# Fitting a nanobody to a C-deglycosylation enzyme subunit

The surface this nanobody covers is a largely hydrophobic patch of loops and strands on the beta subunit of a C-deglycosylation enzyme from Micrococcaceae. Every structure here, and every gain, loss or tie, is computed rather than measured.

Target sequence: MEGMLGTAVREDALTATAEGFELRIGLPWIRSMPLSSIAGLAVEVDGVPLAPGKLAVMLGLRRVSPGALQEEQGWWFVQDRLVLAGRRGLSRGTHAVAVDFQLMVPYLQARPGSPLVLPFHLEARLELDGKAVPSASLDVA

Starting nanobody: QLQLVESGGGLVQAGGSMRLSCAASRNIGLMMMGWHRQAPGKQRELVAKIFLTLTDYADSVKGRFTISRDNTKNTVYLQMNSLKVEDTAVYYCAAQEFSSGRVYWGQGTQVTVSS

Here is the predicted structure of the unmutated complex.
Amino acid sequence: MEGMLGTAVREDALTATAEGFELRIGLPWIRSMPLSSIAGLAVEVDGVPLAPGKLAVMLGLRRVSPGALQEEQGWWFVQDRLVLAGRRGLSRGTHAVAVDFQLMVPYLQARPGSPLVLPFHLEARLELDGKAVPSASLDVA
Amino acid sequence: QLQLVESGGGLVQAGGSMRLSCAASRNIGLMMMGWHRQAPGKQRELVAKIFLTLTDYADSVKGRFTISRDNTKNTVYLQMNSLKVEDTAVYYCAAQEFSSGRVYWGQGTQVTVSS
Repeated sequence: MEGMLGTAVREDALTATAEGFELRIGLPWIRSMPLSSIAGLAVEVDGVPLAPGKLAVMLGLRRVSPGALQEEQGWWFVQDRLVLAGRRGLSRGTHAVAVDFQLMVPYLQARPGSPLVLPFHLEARLELDGKAVPSASLDVA
Repeated sequence: QLQLVESGGGLVQAGGSMRLSCAASRNIGLMMMGWHRQAPGKQRELVAKIFLTLTDYADSVKGRFTISRDNTKNTVYLQMNSLKVEDTAVYYCAAQEFSSGRVYWGQGTQVTVSS
């Protein structure tokens, strides 16, 4: 039985690229959110964090630094996956991945006058280039 | 180390109403709270969930069930109206932490709807 939040990391989330890898994550929240609500995005593979310059968000063909997400006008829909690109070569086989980020939820408040900021930590063990699972999900663009 | 205790279940006639309660052993403020149910021979399914003021429901219960919370009592409720025989199940309270994804479960309370 899964929890009340959607499955954020599917078994086909980790794929190799010429420059390193891509990691696809679903939104682990109950409402679609603007991309600008994402902060503090960080990725760790096999216990080793990616340096800030080694991590990007792919929006279609555009490569966007995590800090620049606050300037984006697009949305992360609850059914779709955000594409994280890491510049680090990975060996074949299974890798432990961890993703941390925050969502700013302006329509909720932690206290009067203070918008709610929710921290998320996602963990999974993923096979590089694992078998694709059919779904209606699209990549966020 | 969060404990959840359901109460309020029992026998009710079809068309009737029942209110379930879920008492938490500590503050539930920033947790996703919800109710699941498991009918005999079926898989456990999400019925309703609530985080602060946001609520979502399974299609099969929309318009009949209402989830609510009382933060001063660390308690979550499920008001069930227009009950159907198909609503017969063990109802479980659940709590999920966002930062870990961890889910805590209650022991369940039986709801039986007679025709």

Numbering runs sequentially along each chain, not by an antibody scheme. At the outset, the binder's CDR1 loop meets target M4, I30 and L116, CDR2 covers the area around target W29, R31 and L108, and CDR3 reaches target L5 and F120. Each variant is built on and compared with the baseline, the best design so far.

## The three loops around target W29

Would M32L with F98M tighten or loosen the grip on the target? Tighten it, by prediction, so both replacements enter the baseline. In CDR1, L32 keeps methionine's contacts with target M4 and I30 and adds L5. In CDR3, M98 lies against target L5, W29 and F120, as phenylalanine did.

Binder S99 gains a backbone hydrogen bond with target H121, while K49 leaves target I30 and Q96 loses its bond to target L5. The new shapes may fit better, but neither can be credited alone.

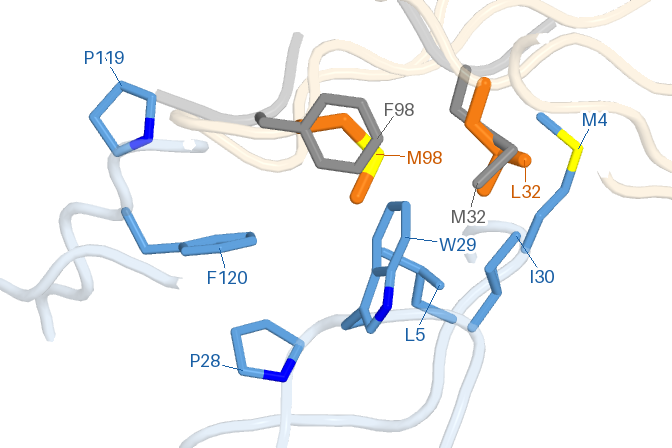
M32L and F98M near target M4, L5, W29, I30 and F120, with old side chains gray, new ones orange and target residues blue. In every panel, a dashed line is a polar contact in that particular model; the discussion ignores those that don't recur across predictions.

Does the variant with L54K and D56R retain less affinity than the baseline? Yes, far less is predicted, and no reliable binding arrangement emerges. In CDR2, L54 rests among target W29, I30, Y107 and L108, and D56 forms a salt bridge with target R31. Placing a charge in that oily patch could be costly, as could facing arginine with arginine.

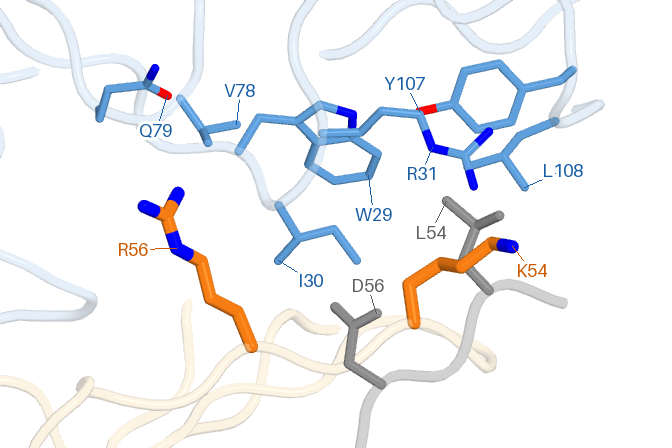
L54K and D56R beside target W29, I30, R31, Y107 and L108.

Does F51I with M98W improve recognition of the target? No, predicted recognition worsens sharply, leaving the binder's placement uncertain. F51 in CDR2 spans target W29, L108, L116 and L118, and binder M98 also touches W29. Shrinking one side chain while enlarging the other may spoil the fit around that tryptophan.

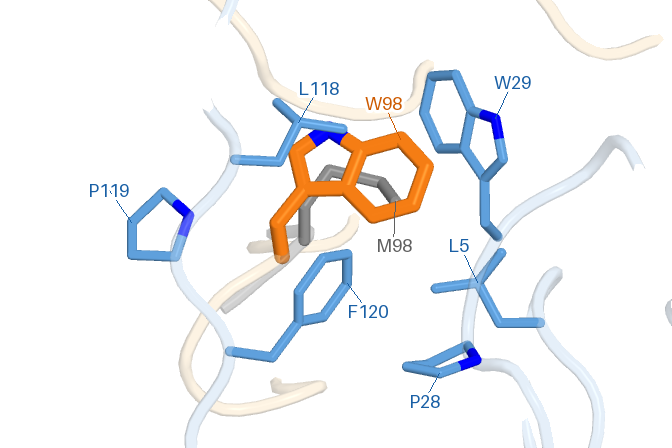
M98W near target L5, W29 and F120.

Would Q96V strengthen or weaken the hold? Weaken it greatly, in the prediction, with no convincing complex. Q96 in CDR3 hydrogen-bonds to the backbone of target M4 and leans on L5. Valine, short and branched near the backbone, may be unable to fill that space.

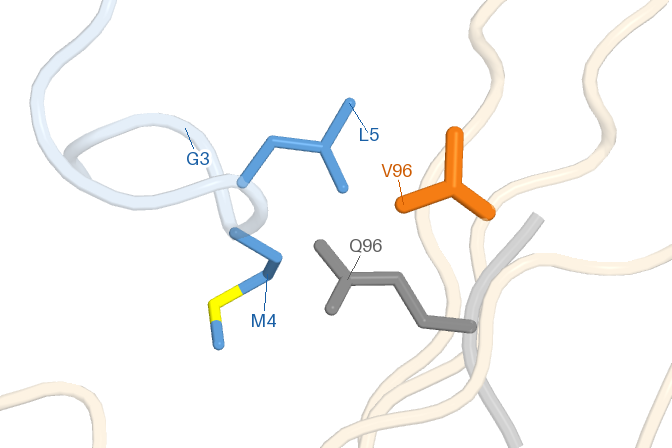
Q96V beside target G3, M4 and L5.

Does the T55V variant give up affinity? No, it is predicted to retain about the same, and the baseline keeps threonine. Either CDR2 residue only grazes target R31, which suggests that the hydroxyl contributes little.

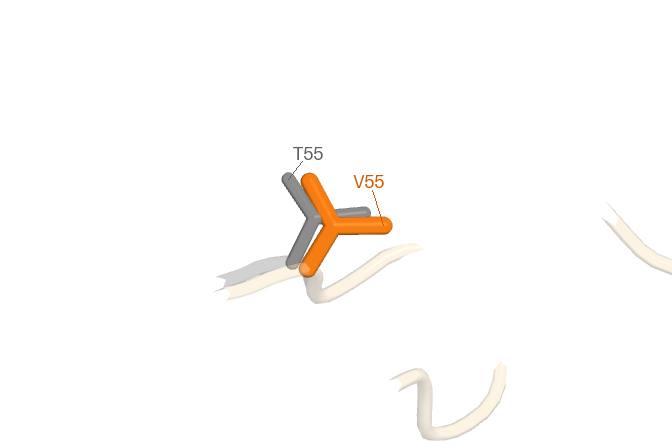
T55V, with no target residue close enough to draw.

Do Q96F and S100N confer better recognition? Yes, modelled recognition improves, and both are carried forward. F96 gives up glutamine's bond to target M4 but packs against L5 and P28. Also in CDR3, N100 brushes target H121, where serine had no steady contact.

Binder M98 and G101 gain backbone hydrogen bonds with target H121. Meanwhile K49 trades target M4 for I30, and D56 loses its salt bridge. Aromatic packing and backbone pairing plausibly outweigh the lost polar contacts.

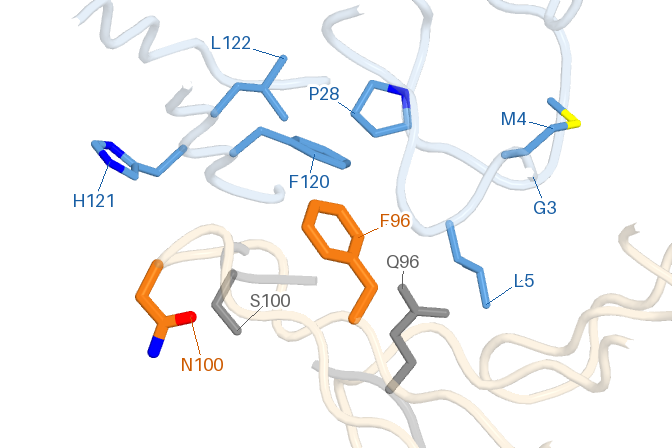
Q96F and S100N near target M4, L5, P28 and H121.

## CDR2 and its neighbors over target I30 and L108

Would L54I tighten or loosen the grip? Loosen it, by prediction. Isoleucine keeps leucine's contacts with target I30, Y107 and L108 and even adds R31, so the contacts do not explain the loss.

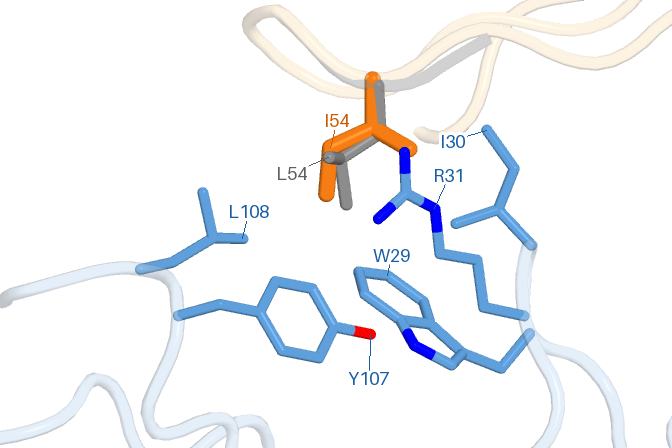
L54I among target I30, R31, Y107 and L108.

Does the variant carrying F51W and F96I retain less affinity? Yes, much less is expected, and the binder has no dependable placement. The baseline sets F51 against target W29 and nearby leucines, and F96 against target L5 and P28. Tryptophan may crowd the first site, or isoleucine may underfill the second.

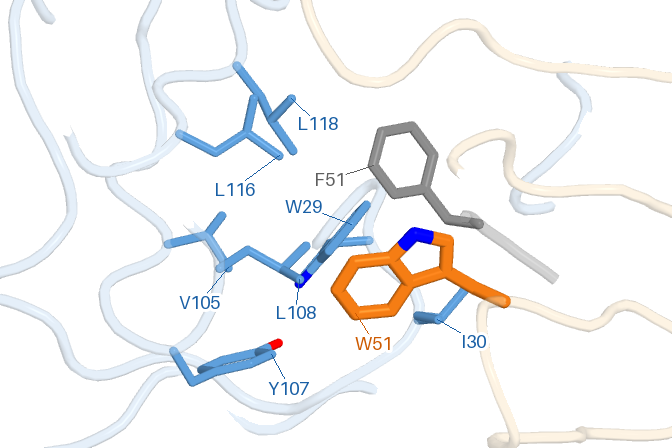
F51W among target W29, L108, L116 and L118.

Does pairing L32I with D56I improve recognition? No, computed recognition is far worse. Position 32 keeps target I30 but exchanges L5 for W29. I56 settles against target I30, where aspartate only skimmed I30 and R31, and binder T55 loses its backbone bond to target R31. Either lost contact could matter.

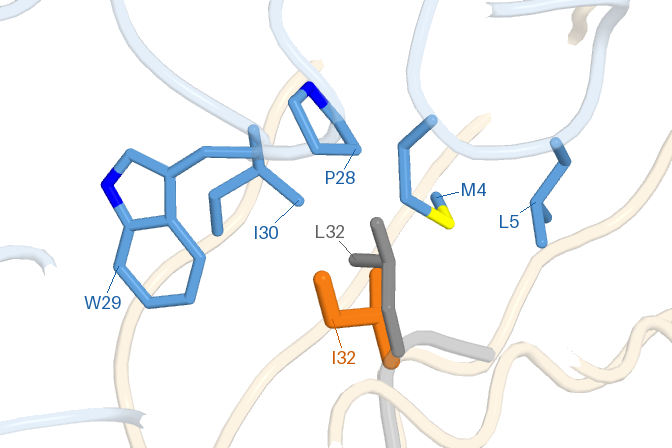
L32I near target L5, W29 and I30.

## CDR3 along the target strand at H121

Would M98S with G101Y make the grip firmer or looser? Looser, as modelled. S98 keeps the contact with target F120 and the backbone bond with H121, and adds a bond to P119, but leaves W29. Y101 reaches target A8, H121, L122 and E123 while losing glycine's backbone bond with H121.

Binder H36 and F51 also gain contacts, with target M4 and I30 respectively. The additions apparently fail to repay what is lost.

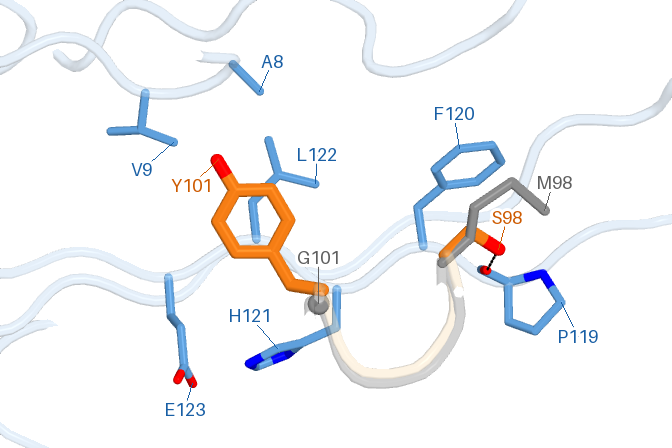
M98S and G101Y beside target A8, P119, F120, H121 and E123.

Does the M98W variant hold less affinity than the baseline? Yes, far less by prediction, with no trustworthy complex. Flexible methionine fits against target W29 and F120 while its backbone pairs with H121. A rigid indole is probably too bulky there, and this time no second replacement shares the blame.

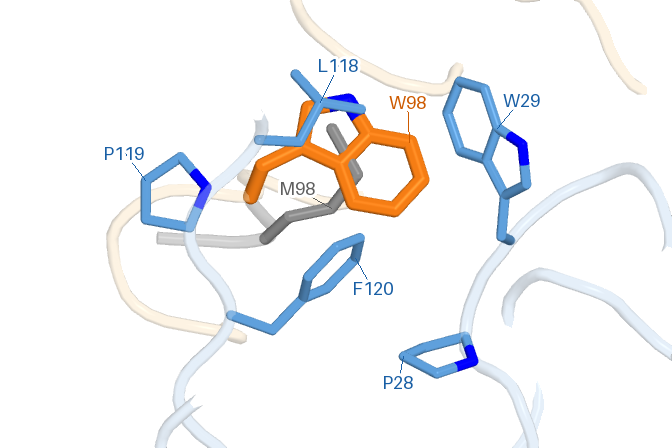
M98W beside target W29, L118 and F120.

Do L52D and G101L enhance recognition? No, predicted recognition falls steeply, and the binder's position is unresolved. L52 in CDR2 normally touches target L108, a poor partner for a carboxylate. A side chain at 101 may also disturb the backbone bond with target H121, as tyrosine appears to do.

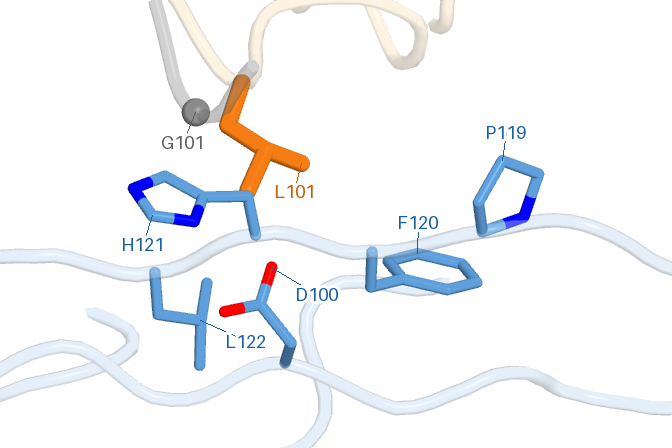
G101L, with the variant laid onto the earlier design's pose, near target F120, H121 and L122.

## The interface rim and the hydrophobic center

Would Y57W tighten or loosen the hold? Tighten it, according to the prediction, and W57 joins the baseline. Neither aromatic residue at this CDR2 position makes steady contact with the target. Binder K49 gains packing against target L5, so the effect may be indirect, but the contacts offer no firm explanation.

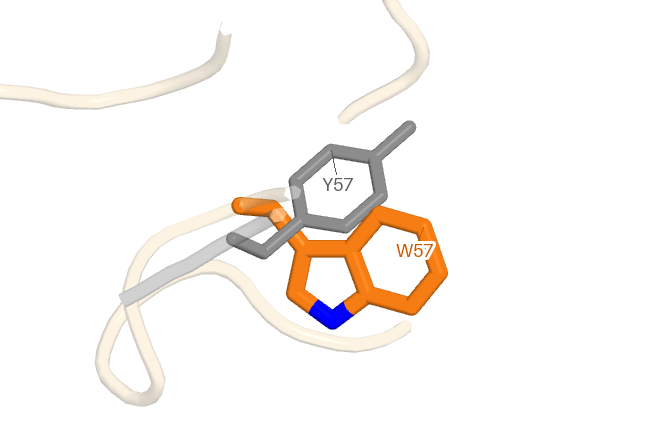
Y57W, with no target residue near enough to show.

Does the variant with T55D and M98L retain less affinity? No, about the same is predicted, so the baseline stands. D55 preserves the backbone bond to target R31. L98 keeps methionine's contacts with target W29, F120 and H121 and adds L118, suggesting that a nonpolar side chain of similar size serves as well.

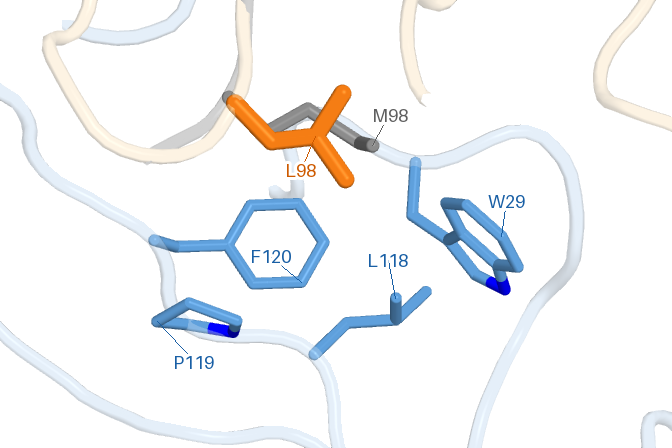
M98L near target W29, L118 and F120.

Does G34N confer improved recognition? No, modelled recognition worsens greatly. Asparagine in CDR1 presses against target L5, which glycine scarcely reaches. However, binder H36 loses its hydrogen bond to that leucine's backbone, K49 loses its packing there, and F96 parts from target G6. Glycine probably leaves room that these neighboring contacts need.

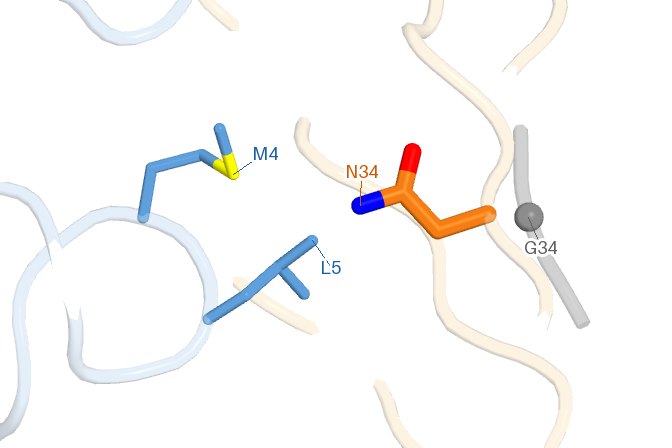
G34N beside target M4 and L5.

Would F51M with M98Y strengthen or weaken the grip? Weaken it severely, by prediction, with no credible bound arrangement. The pair removes a ring that lies against target W29, L108 and L118, and introduces one where methionine meets target W29 and F120. Either change could upset the packing.

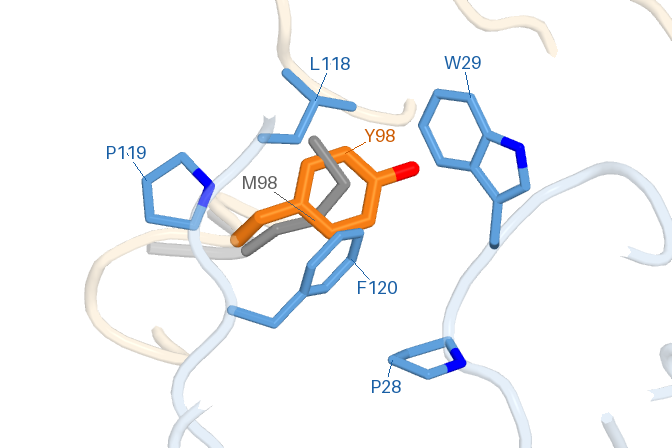
M98Y near target W29, L118 and F120.

Does the variant combining F51I and N100Y retain less affinity? Yes, its predicted affinity is lower. I51 touches target W29 and I30 but no longer L108 or L118, and Y100, like asparagine, only brushes target H121.

Binder L32 loses target W29 and G101 loses its backbone bond, although L46, D56 and S99 gain contacts with target G3, I30 and P119, respectively. Isoleucine's shorter reach is a plausible cause, though it is not tested alone.

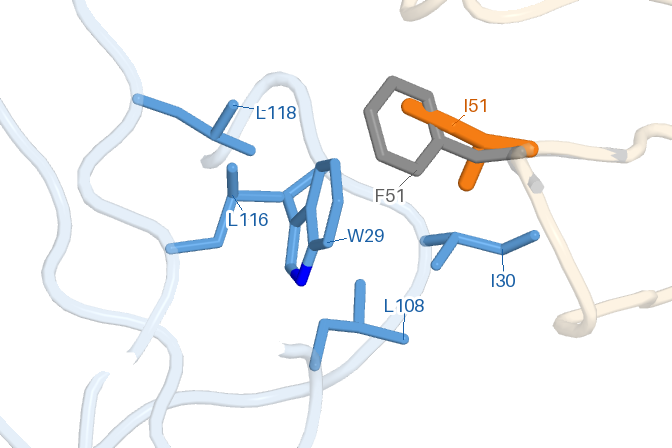
F51I among target W29, I30, L108 and L118.

Does L32M improve recognition? No, predicted recognition is essentially unaffected, and leucine stays. Both side chains meet target L5, W29 and I30, and binder L54 picks up a contact with target W29. The tie hints that the earlier M32L and F98M gain owes more to position 98, though the surroundings have since changed.

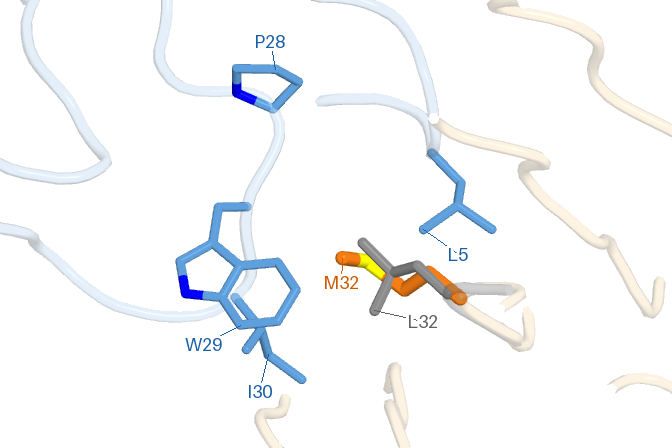
L32M beside target L5, W29 and I30.

## The interface as a whole

The best design carries M32L, Y57W, Q96F, F98M and S100N. It is predicted to bind far better than the starting nanobody, with a confidently modelled interface.

Final nanobody: QLQLVESGGGLVQAGGSMRLSCAASRNIGLMLMGWHRQAPGKQRELVAKIFLTLTDWADSVKGRFTISRDNTKNTVYLQMNSLKVEDTAVYYCAAFEMSNGRVYWGQGTQVTVSS

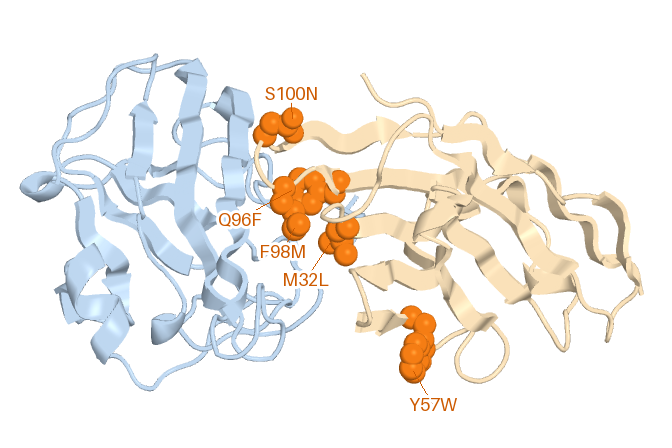
The final complex, with the target pale blue, the binder pale orange and side chains that differ from the start as orange spheres.

The predictions favor closely fitted nonpolar side chains. Phenylalanine suits binder position 51, against target W29, L108 and L118, and position 96, against target L5, G6 and P28. Leucine is preferred to isoleucine at 54, beside target Y107 and L108. Either leucine or methionine serves at 32 and 98, which both touch target W29.

Backbone hydrogen bonds frame this packing. Binder M98 and G101 pair with target H121, S99 with target P119, and position 55, which tolerates valine or aspartate, with target R31. Framework residues H36, R44 and W105 cover target M4. The predictions also favor glycine at binder positions 34 and 101 and, for unclear reasons, tryptophan at 57.

They disfavor tryptophan at 98, valine at 96 and asparagine at 34. On the weaker evidence of paired replacements, they also disfavor charges at 52 and 54, other side chains at 51 and bulk at 101. On this surface, an added contact seems worth little if it displaces the existing packing or backbone pairing.